User: The target is a TIGR02444 family protein from Kordiimonas: MQVNPDQFWQFCNSVYSATGVKEACLEAQDLYGADINLIFVYLWYDYQGLLLSLPIREKLETVSAMWQREKLAPHRARRRDAKGTPIYESMLAAELGMEKDEQAALLAVIGENASVRNDTPTTEKTSNCAEYFSGLGAPFSLLKPLISDHYRKPHPTD

The starting minibinder is: SPTPEEAALEAEMAEVVRKMLAEGTSPVAIRQVLKSKMPPKSMERVLKRGLKELPGDAVFNDVLAMFYRDLADNQ

The two are predicted to dock like this:
Amino acid sequence: MQVNPDQFWQFCNSVYSATGVKEACLEAQDLYGADINLIFVYLWYDYQGLLLSLPIREKLETVSAMWQREKLAPHRARRRDAKGTPIYESMLAAELGMEKDEQAALLAVIGENASVRNDTPTTEKTSNCAEYFSGLGAPFSLLKPLISDHYRKPHPTD
Amino acid sequence: SPTPEEAALEAEMAEVVRKMLAEGTSPVAIRQVLKSKMPPKSMERVLKRGLKELPGDAVFNDVLAMFYRDLADNQ
């Protein structure tokens, strides 16, 4: 159940660079209040077919809201105000550090918790990300770039 | 798709980035070199090529993440 932080960061950057993903994430954030770091924690488990229990998802969303309100949103506002100044680049680098710290906090909520549901497969409509977006009032269609290729049925057995 | 001139510069800069990564150059310094040589569209192509070639490199992943955070402010 342990997640390697470097592997997780690599996963986030790889998925974010795929066609349409960054646009979907930014729309979810800007219009619906989604935390992109939490989207990626949910995608990590959705891609493995693991539906997290409701108590875990509620705790994750509480931690996410606290990190966004108290750390990342104020920092991003300051970074945007500093655009064109000598400190802008160091503020970008500092922001990544804060994002990695939040990711660690989110993943620690899950840990080796026995309430993770390994026998409940995720689908495009029944997934951690789908439940998260539903709770925000975000349209399901916004998920399509994030998850559609990962919910195809497994290849026939060899 | 890039012009022949863009593709040549992008190939050259992809090699420069690989060399800078091998030398332990910071994410900020690598990003500054790329910004000084090419527009965002060319930077993205170089970084996406690098992601395919060096998916596990920690410094490269930070450069890519910085690029996308900066790009987000322009959407």

Reply: All structures and outcomes here are computed predictions, not measurements.

User: What happens with glutamate in place of the binder's Met66 and valine in place of Ala72?

Reply: This step is predicted to be severely damaging. Met66 rests against target Leu92 and Leu96, and Ala72 against target Leu26. The variant cannot be placed reliably, so charge on the leucine patch is only a suspected cause.

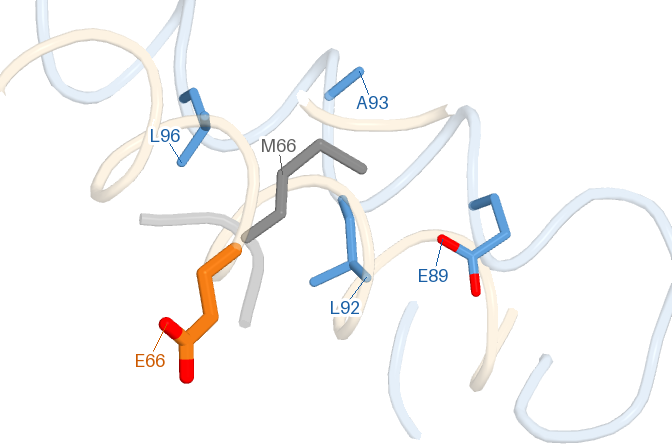
Glutamate in place of Met66, overlaid on the parent's pose near target Leu92 and Leu96, with the old side chain gray, the new orange and target residues blue. These views use one predicted model apiece and draw its polar contacts as dashes; the text counts only contacts that most of the models share.

User: And glutamine in place of Asn61, with glutamate in place of Asp62?

Reply: The pair is predicted to be neutral, so the parent stays. Gln61 still hydrogen-bonds to target Asn13. Glu62 keeps the contact with target Leu96 and the salt bridge to Lys100, but loses the bond to Trp9. Extra length seems tolerable when the chemistry is preserved.

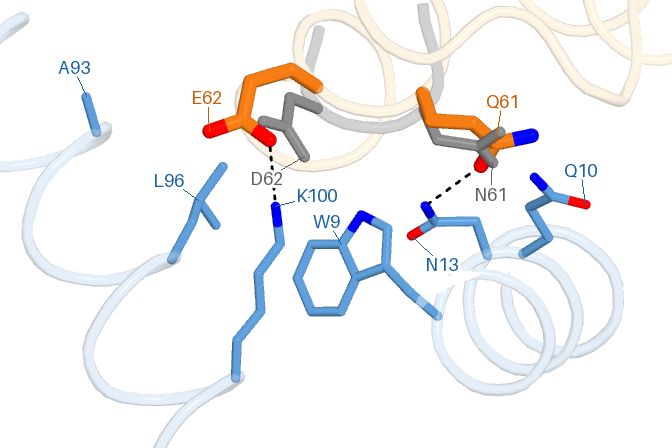
Glutamine and glutamate at 61 and 62, with target Trp9, Asn13 and Lys100.

User: Methionine in place of Lys35, lysine in place of Ala65 and glutamine in place of Asp70?

Reply: The calculation strongly disfavors them. Positions 35 and 70 give up salt bridges to target Glu89 and Lys83, while Lys65 brings charge against the target's hydrophobic Trp9 and Leu96. Any of these could contribute.

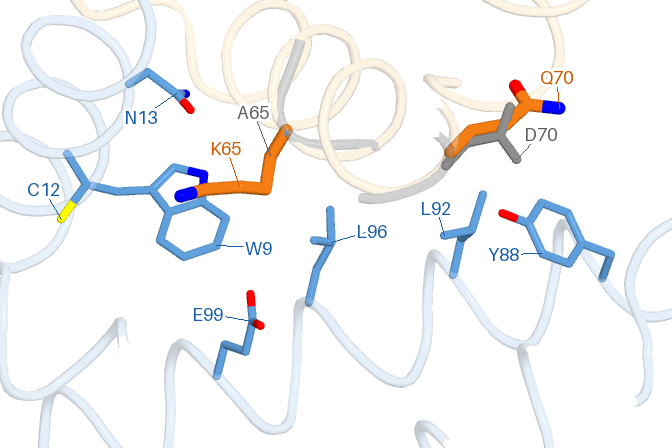
Lysine at 65 and glutamine at 70, with target Trp9, Tyr88 and Leu96.

User: What about glutamate in place of both Gln32 and Asp70, and leucine in place of Tyr68?

Reply: That comes out behind in the prediction. Tyr68 spans target Tyr16, Ser17 and Lys22, whereas leucine reaches only Tyr16. Glu70 loses the bridge to target Lys83 and nears the like-charged Glu89, which binder position 32 only grazes either way.

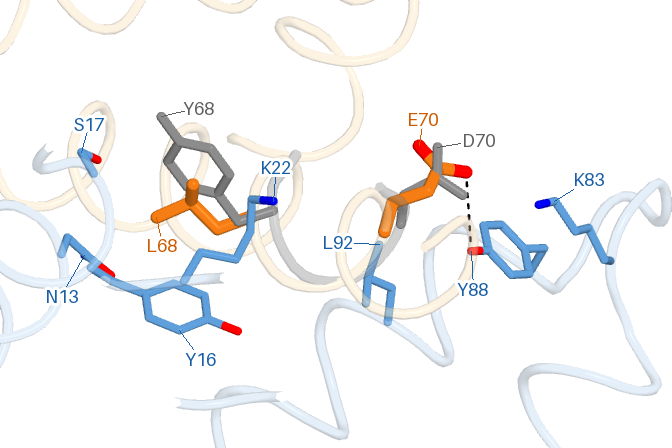
Leucine at 68 and glutamate at 70, with target Tyr16, Lys83 and Tyr88.

User: Tyrosine in place of Lys48 and phenylalanine in place of Asp70?

Reply: These are predicted to be highly deleterious. In the parent, Lys48 bonds to the backbone of target Ser17, and Asp70 to target Lys83 and Tyr88. Phenylalanine cannot supply those polar bonds, though no dependable pose emerges to show the consequences.

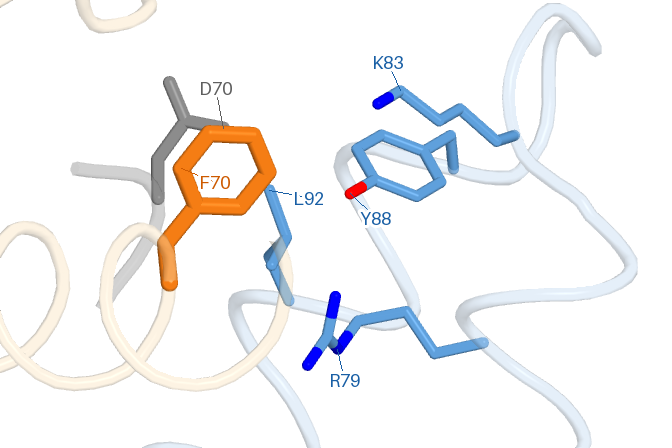
Phenylalanine in place of Asp70, with target Lys83 and Tyr88.

User: How about isoleucine in place of Asp62 and methionine in place of Gln75?

Reply: The variant falls far behind in the prediction. Isoleucine forfeits the hydrogen bond to target Trp9 and the bridge to Lys100, plausibly the main cost. Position 75, previously free, merely brushes target Leu26.

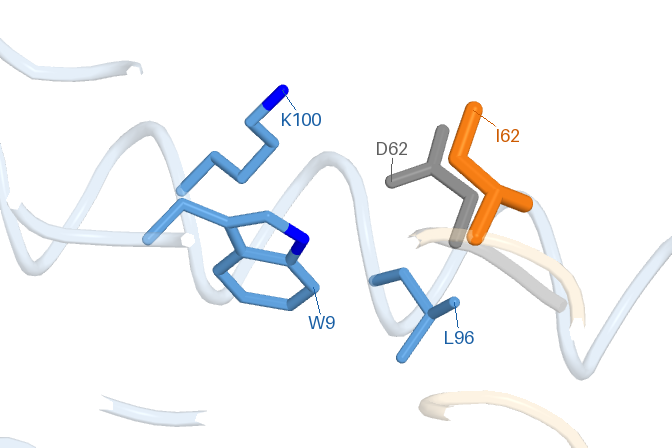
Isoleucine in place of Asp62, with target Trp9, Leu96 and Lys100.

User: Tryptophan in place of Ala72 and histidine in place of Asp73?

Reply: The calculation disfavors this step. Trp72 extends beyond target Leu26 to Tyr16 and Lys22, but His73 loses the salt bridges to target Arg79 and Arg80. The added surface apparently cannot make up for the charge pairing.

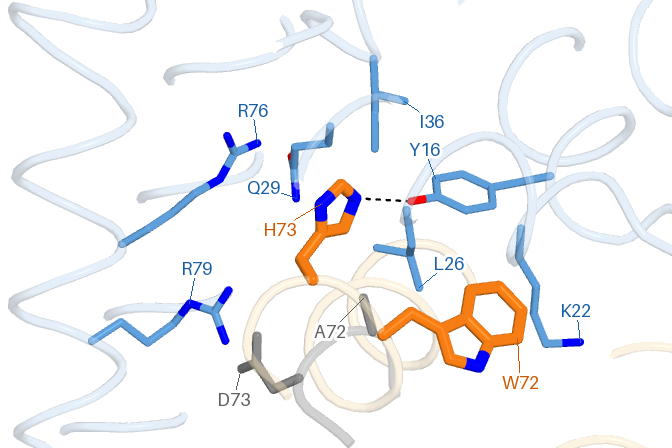
Tryptophan at 72 and histidine at 73 near target Leu26 and Arg79, with the parent overlaid on the new pose.

User: Methionine in place of Leu51, lysine in place of Pro55 and serine in place of Asp62?

Reply: Together they are predicted to be very damaging. Met51 settles against target Ser17, but position 55 loses its backbone bond to target Gln10. Ser62, short and uncharged, bonds to neither Trp9 nor Lys100 of the target, again suggesting that an acid matters here.

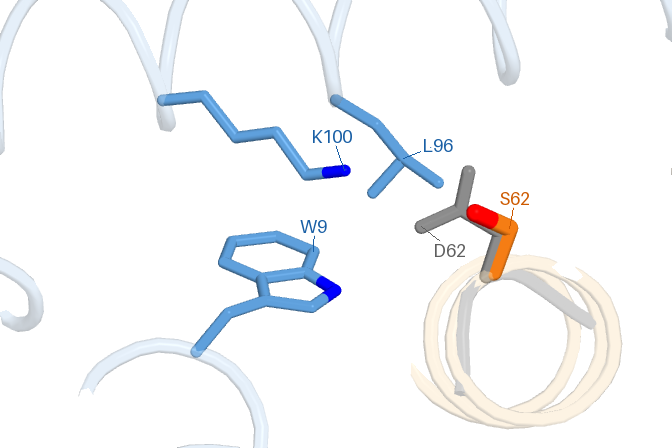
Serine in place of Asp62, with target Trp9, Leu96 and Lys100.

User: What about glutamate in place of Gln32 and aspartate in place of Leu71?

Reply: This is predicted to be beneficial, and both swaps enter the parent. Where Leu71 simply leans on target Lys22, aspartate forms a salt bridge. Glu32 lies against target Glu89 despite their like charges, and binder Tyr68 gains a bond to target Ser17. The bridge is a plausible cause, but neither swap is isolated.

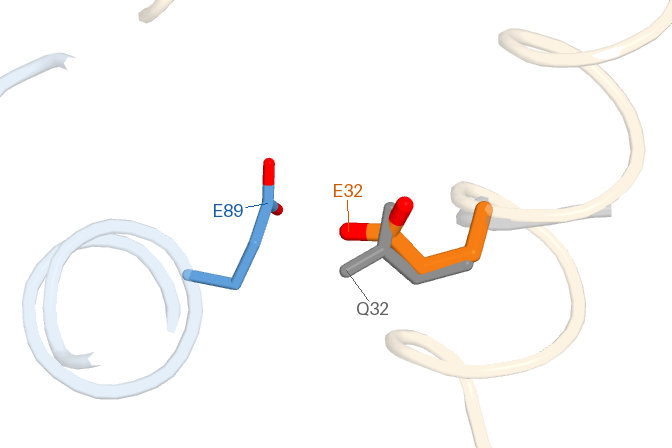
Glutamate in place of Gln32, with target Glu89.

User: Leucine in place of Met20 and glutamine in place of Asn61?

Reply: The calculation favors the pair, which is carried forward. Position 20, in the first helix, has no lasting target contact. Gln61 touches target Gln10 and hydrogen-bonds to Asn13 just as the parent's asparagine does, so the contacts do not explain the gain.

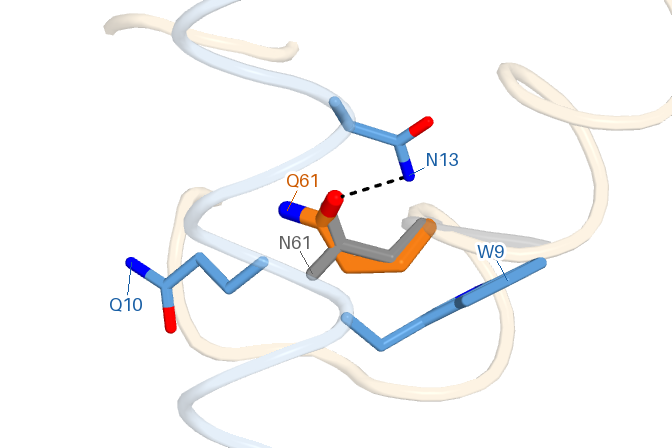
Glutamine in place of Asn61, with target Gln10 and Asn13.

User: Arginine in place of Tyr68 and glutamate in place of Asp71?

Reply: That is predicted to be strongly deleterious. Glu71 keeps the bridge to target Lys22. Arg68 gains a bond to the backbone of target Asn13 but leaves Lys22, and binder Lys48 releases target Ser17. The aromatic ring may fit this surface better.

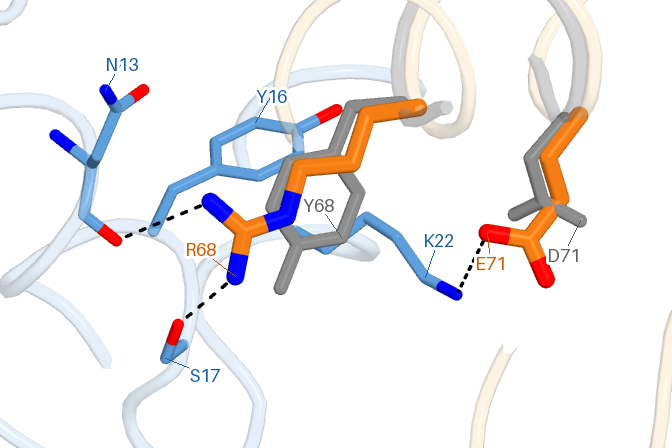
Arginine at 68 and glutamate at 71, with target Asn13, Tyr16 and Lys22.

User: And alanine in place of Leu51, with lysine in place of Arg69?

Reply: The prediction puts this far behind. Alanine loses leucine's contact with target Ser14. Lys69 keeps the bridge to target Glu99 and adds Glu95, but approaches the target's Arg76 and Arg79, which may repel it.

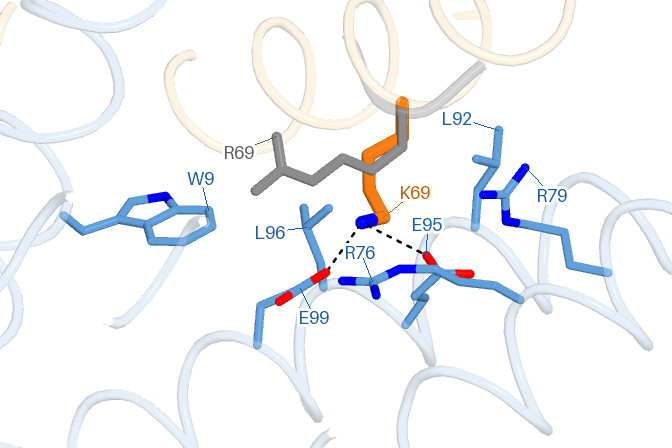
Lysine in place of Arg69, with target Arg76, Arg79, Glu95 and Glu99.

User: Aspartate in place of Ser26, tyrosine in place of Arg31 and glutamate in place of Lys48?

Reply: This step is predicted to be advantageous, and all three join the parent. Tyr31 still covers target Glu89 and Leu92, without arginine's salt bridge. Glu48 gives up the backbone bond to target Ser17 and pairs with Lys22, as binder Asp71 lets go of that lysine. Loop position 26 has no steady contact. The credit cannot be divided.

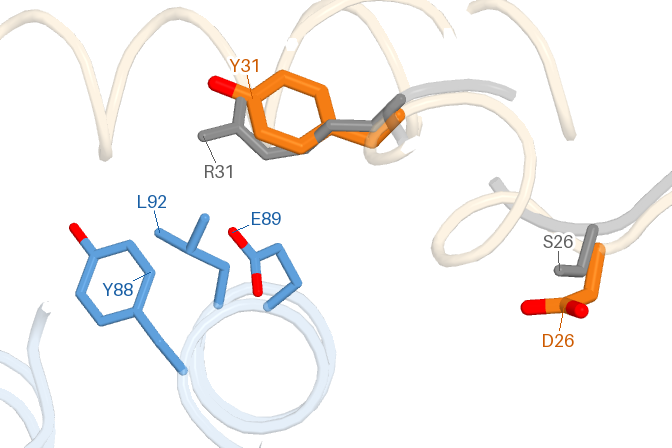
Tyrosine at 31 and aspartate at 26, with target Glu89 and Leu92.

User: Glutamate in place of Asp70 and phenylalanine in place of Asn74?

Reply: They are predicted to be damaging. Glu70 still touches target Tyr88 but loses the hydrogen bond to it and the contact with Leu92, hinting that length matters here. Position 74 only skims target Lys83 in either form.

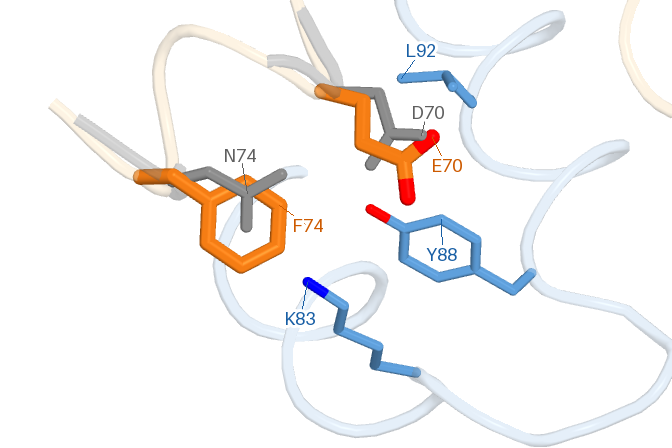
Glutamate at 70 and phenylalanine at 74, with target Lys83, Tyr88 and Leu92.

User: How about histidine in place of Val28 and aspartate in place of Glu48?

Reply: The calculation heavily disfavors this. Histidine meets target Glu89 as valine does, while Asp48 loses target Ser17 and Lys22, probably because it is a carbon shorter.

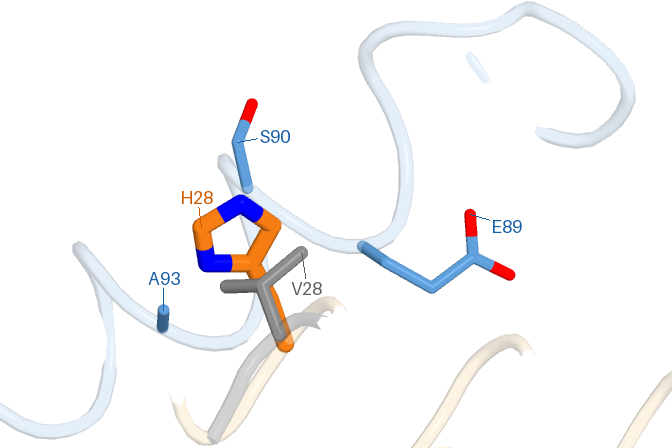
Histidine in place of Val28, with target Glu89, Ser90 and Ala93.

User: Aspartate in place of Glu48 again, with asparagine in place of Asp73?

Reply: This trails the parent in the prediction. Asp48 again disengages, and neutral Asn73 loses target Arg79 and Arg80. Binder Asp71 picks up a bridge to target Arg79, perhaps cushioning the loss.

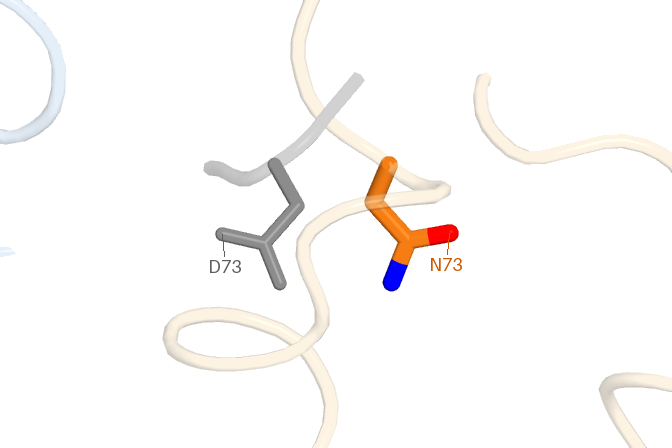
Asparagine in place of Asp73, with the parent overlaid on the new pose and no target residue near enough to draw.

User: Arginine in place of Lys35, isoleucine in place of Ala65 and histidine in place of Arg69?

Reply: The trio is predicted to be severely deleterious. Arg35 preserves the bridge to target Glu89, but His69 reduces the one with target Glu99 to a hydrogen bond. Ile65 adds contact with target Asn13 yet may crowd its neighbors, since binder Asp62 loses its bond to target Trp9 and binder Met66 leaves target Leu96.

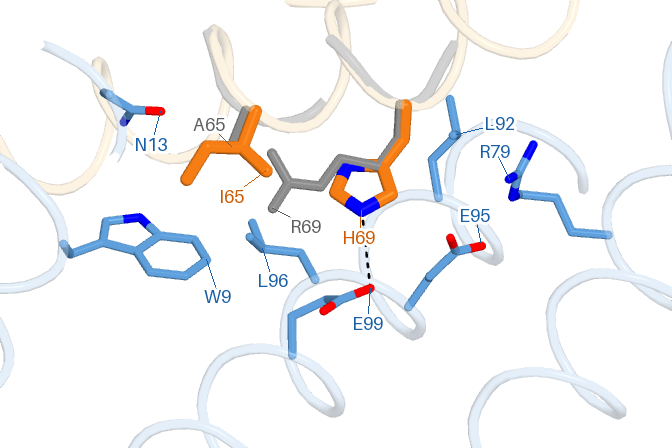
Histidine at 69 and isoleucine at 65, with target Trp9, Leu96 and Glu99.

User: Serine in place of Tyr68, methionine in place of Asp70 and tryptophan in place of Asp73?

Reply: These come out far behind in the prediction. Ser68 keeps target Tyr16 but misses Lys22. Met70 and Trp73 stay in contact without the hydrogen bond to target Tyr88 or the bridges to Arg79 and Arg80, suggesting that bulk substitutes poorly for polar pairing.

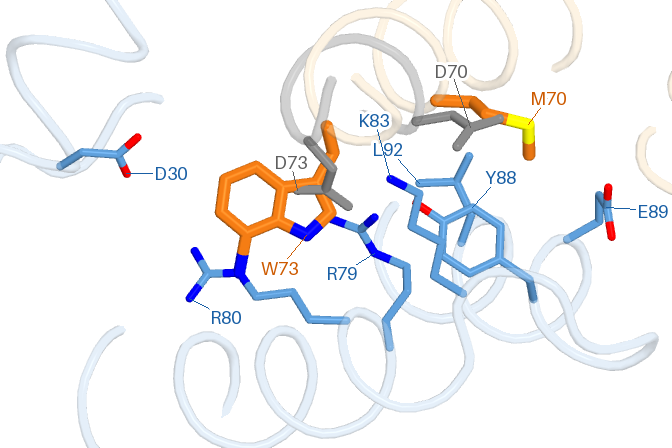
Tryptophan at 73 and methionine at 70, with target Arg79, Arg80 and Tyr88.

User: Lysine in place of Glu32 and tyrosine in place of Asp70?

Reply: The calculation strongly disfavors the pair. Lys32 removes the like charge beside target Glu89 without forming a bridge. Tyr70 abandons target Tyr88 and bonds to Glu99, while binder Glu44 loses target Lys22. Such distant changes suggest that the interface shifts.

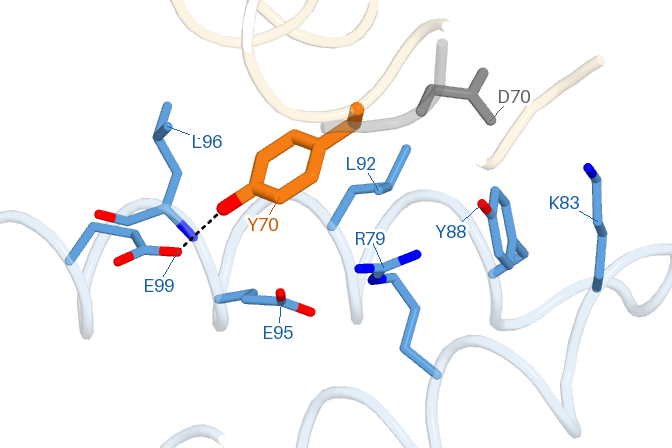
Tyrosine in place of Asp70, with target Tyr88, Leu92 and Glu99.

User: Which design is best overall?

Reply: The current parent, predicted to be far ahead of the start: SPTPEEAALEAEMAEVVRKLLAEGTDPVAIYEVLKSKMPPKSMERVLERGLKELPGDAVFQDVLAMFYRDDADNQ

It carries Leu20, Asp26, Tyr31, Glu32, Glu48, Gln61 and Asp71.

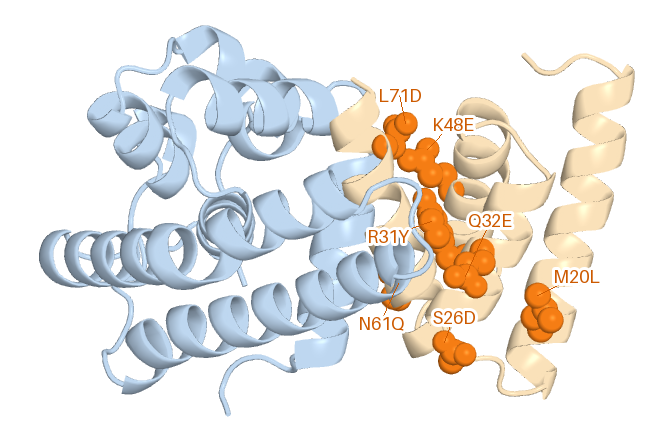
The final complex, with the target pale blue, the binder pale orange and the changed side chains as orange spheres.

User: What does this target want from a binder?

Reply: The predictions favor an interface led by the binder's fourth helix, with small Ala65 and hydrophobic Met66 over the target's patch of Trp9, Leu92 and Leu96, and aromatic Tyr68 across target Tyr16 and Lys22. Polar partners surround them: glutamine at 61 for target Asn13, an acid at 62 for target Lys100, arginine at 69 for target Glu99, aspartate at 70 for target Tyr88, and aspartate at 73 for target Arg79 and Arg80. From the neighboring helices, Glu44 and Glu48 reach target Lys22, while Tyr31 and Lys35 meet target Glu89.

Because the swaps come in groups, these preferences are inferences. The calculation disfavors designs that remove the acid at 62 or 73, replace Tyr68, Arg69 or Asp70, shorten Glu48, enlarge Ala65 or put a charge at 66.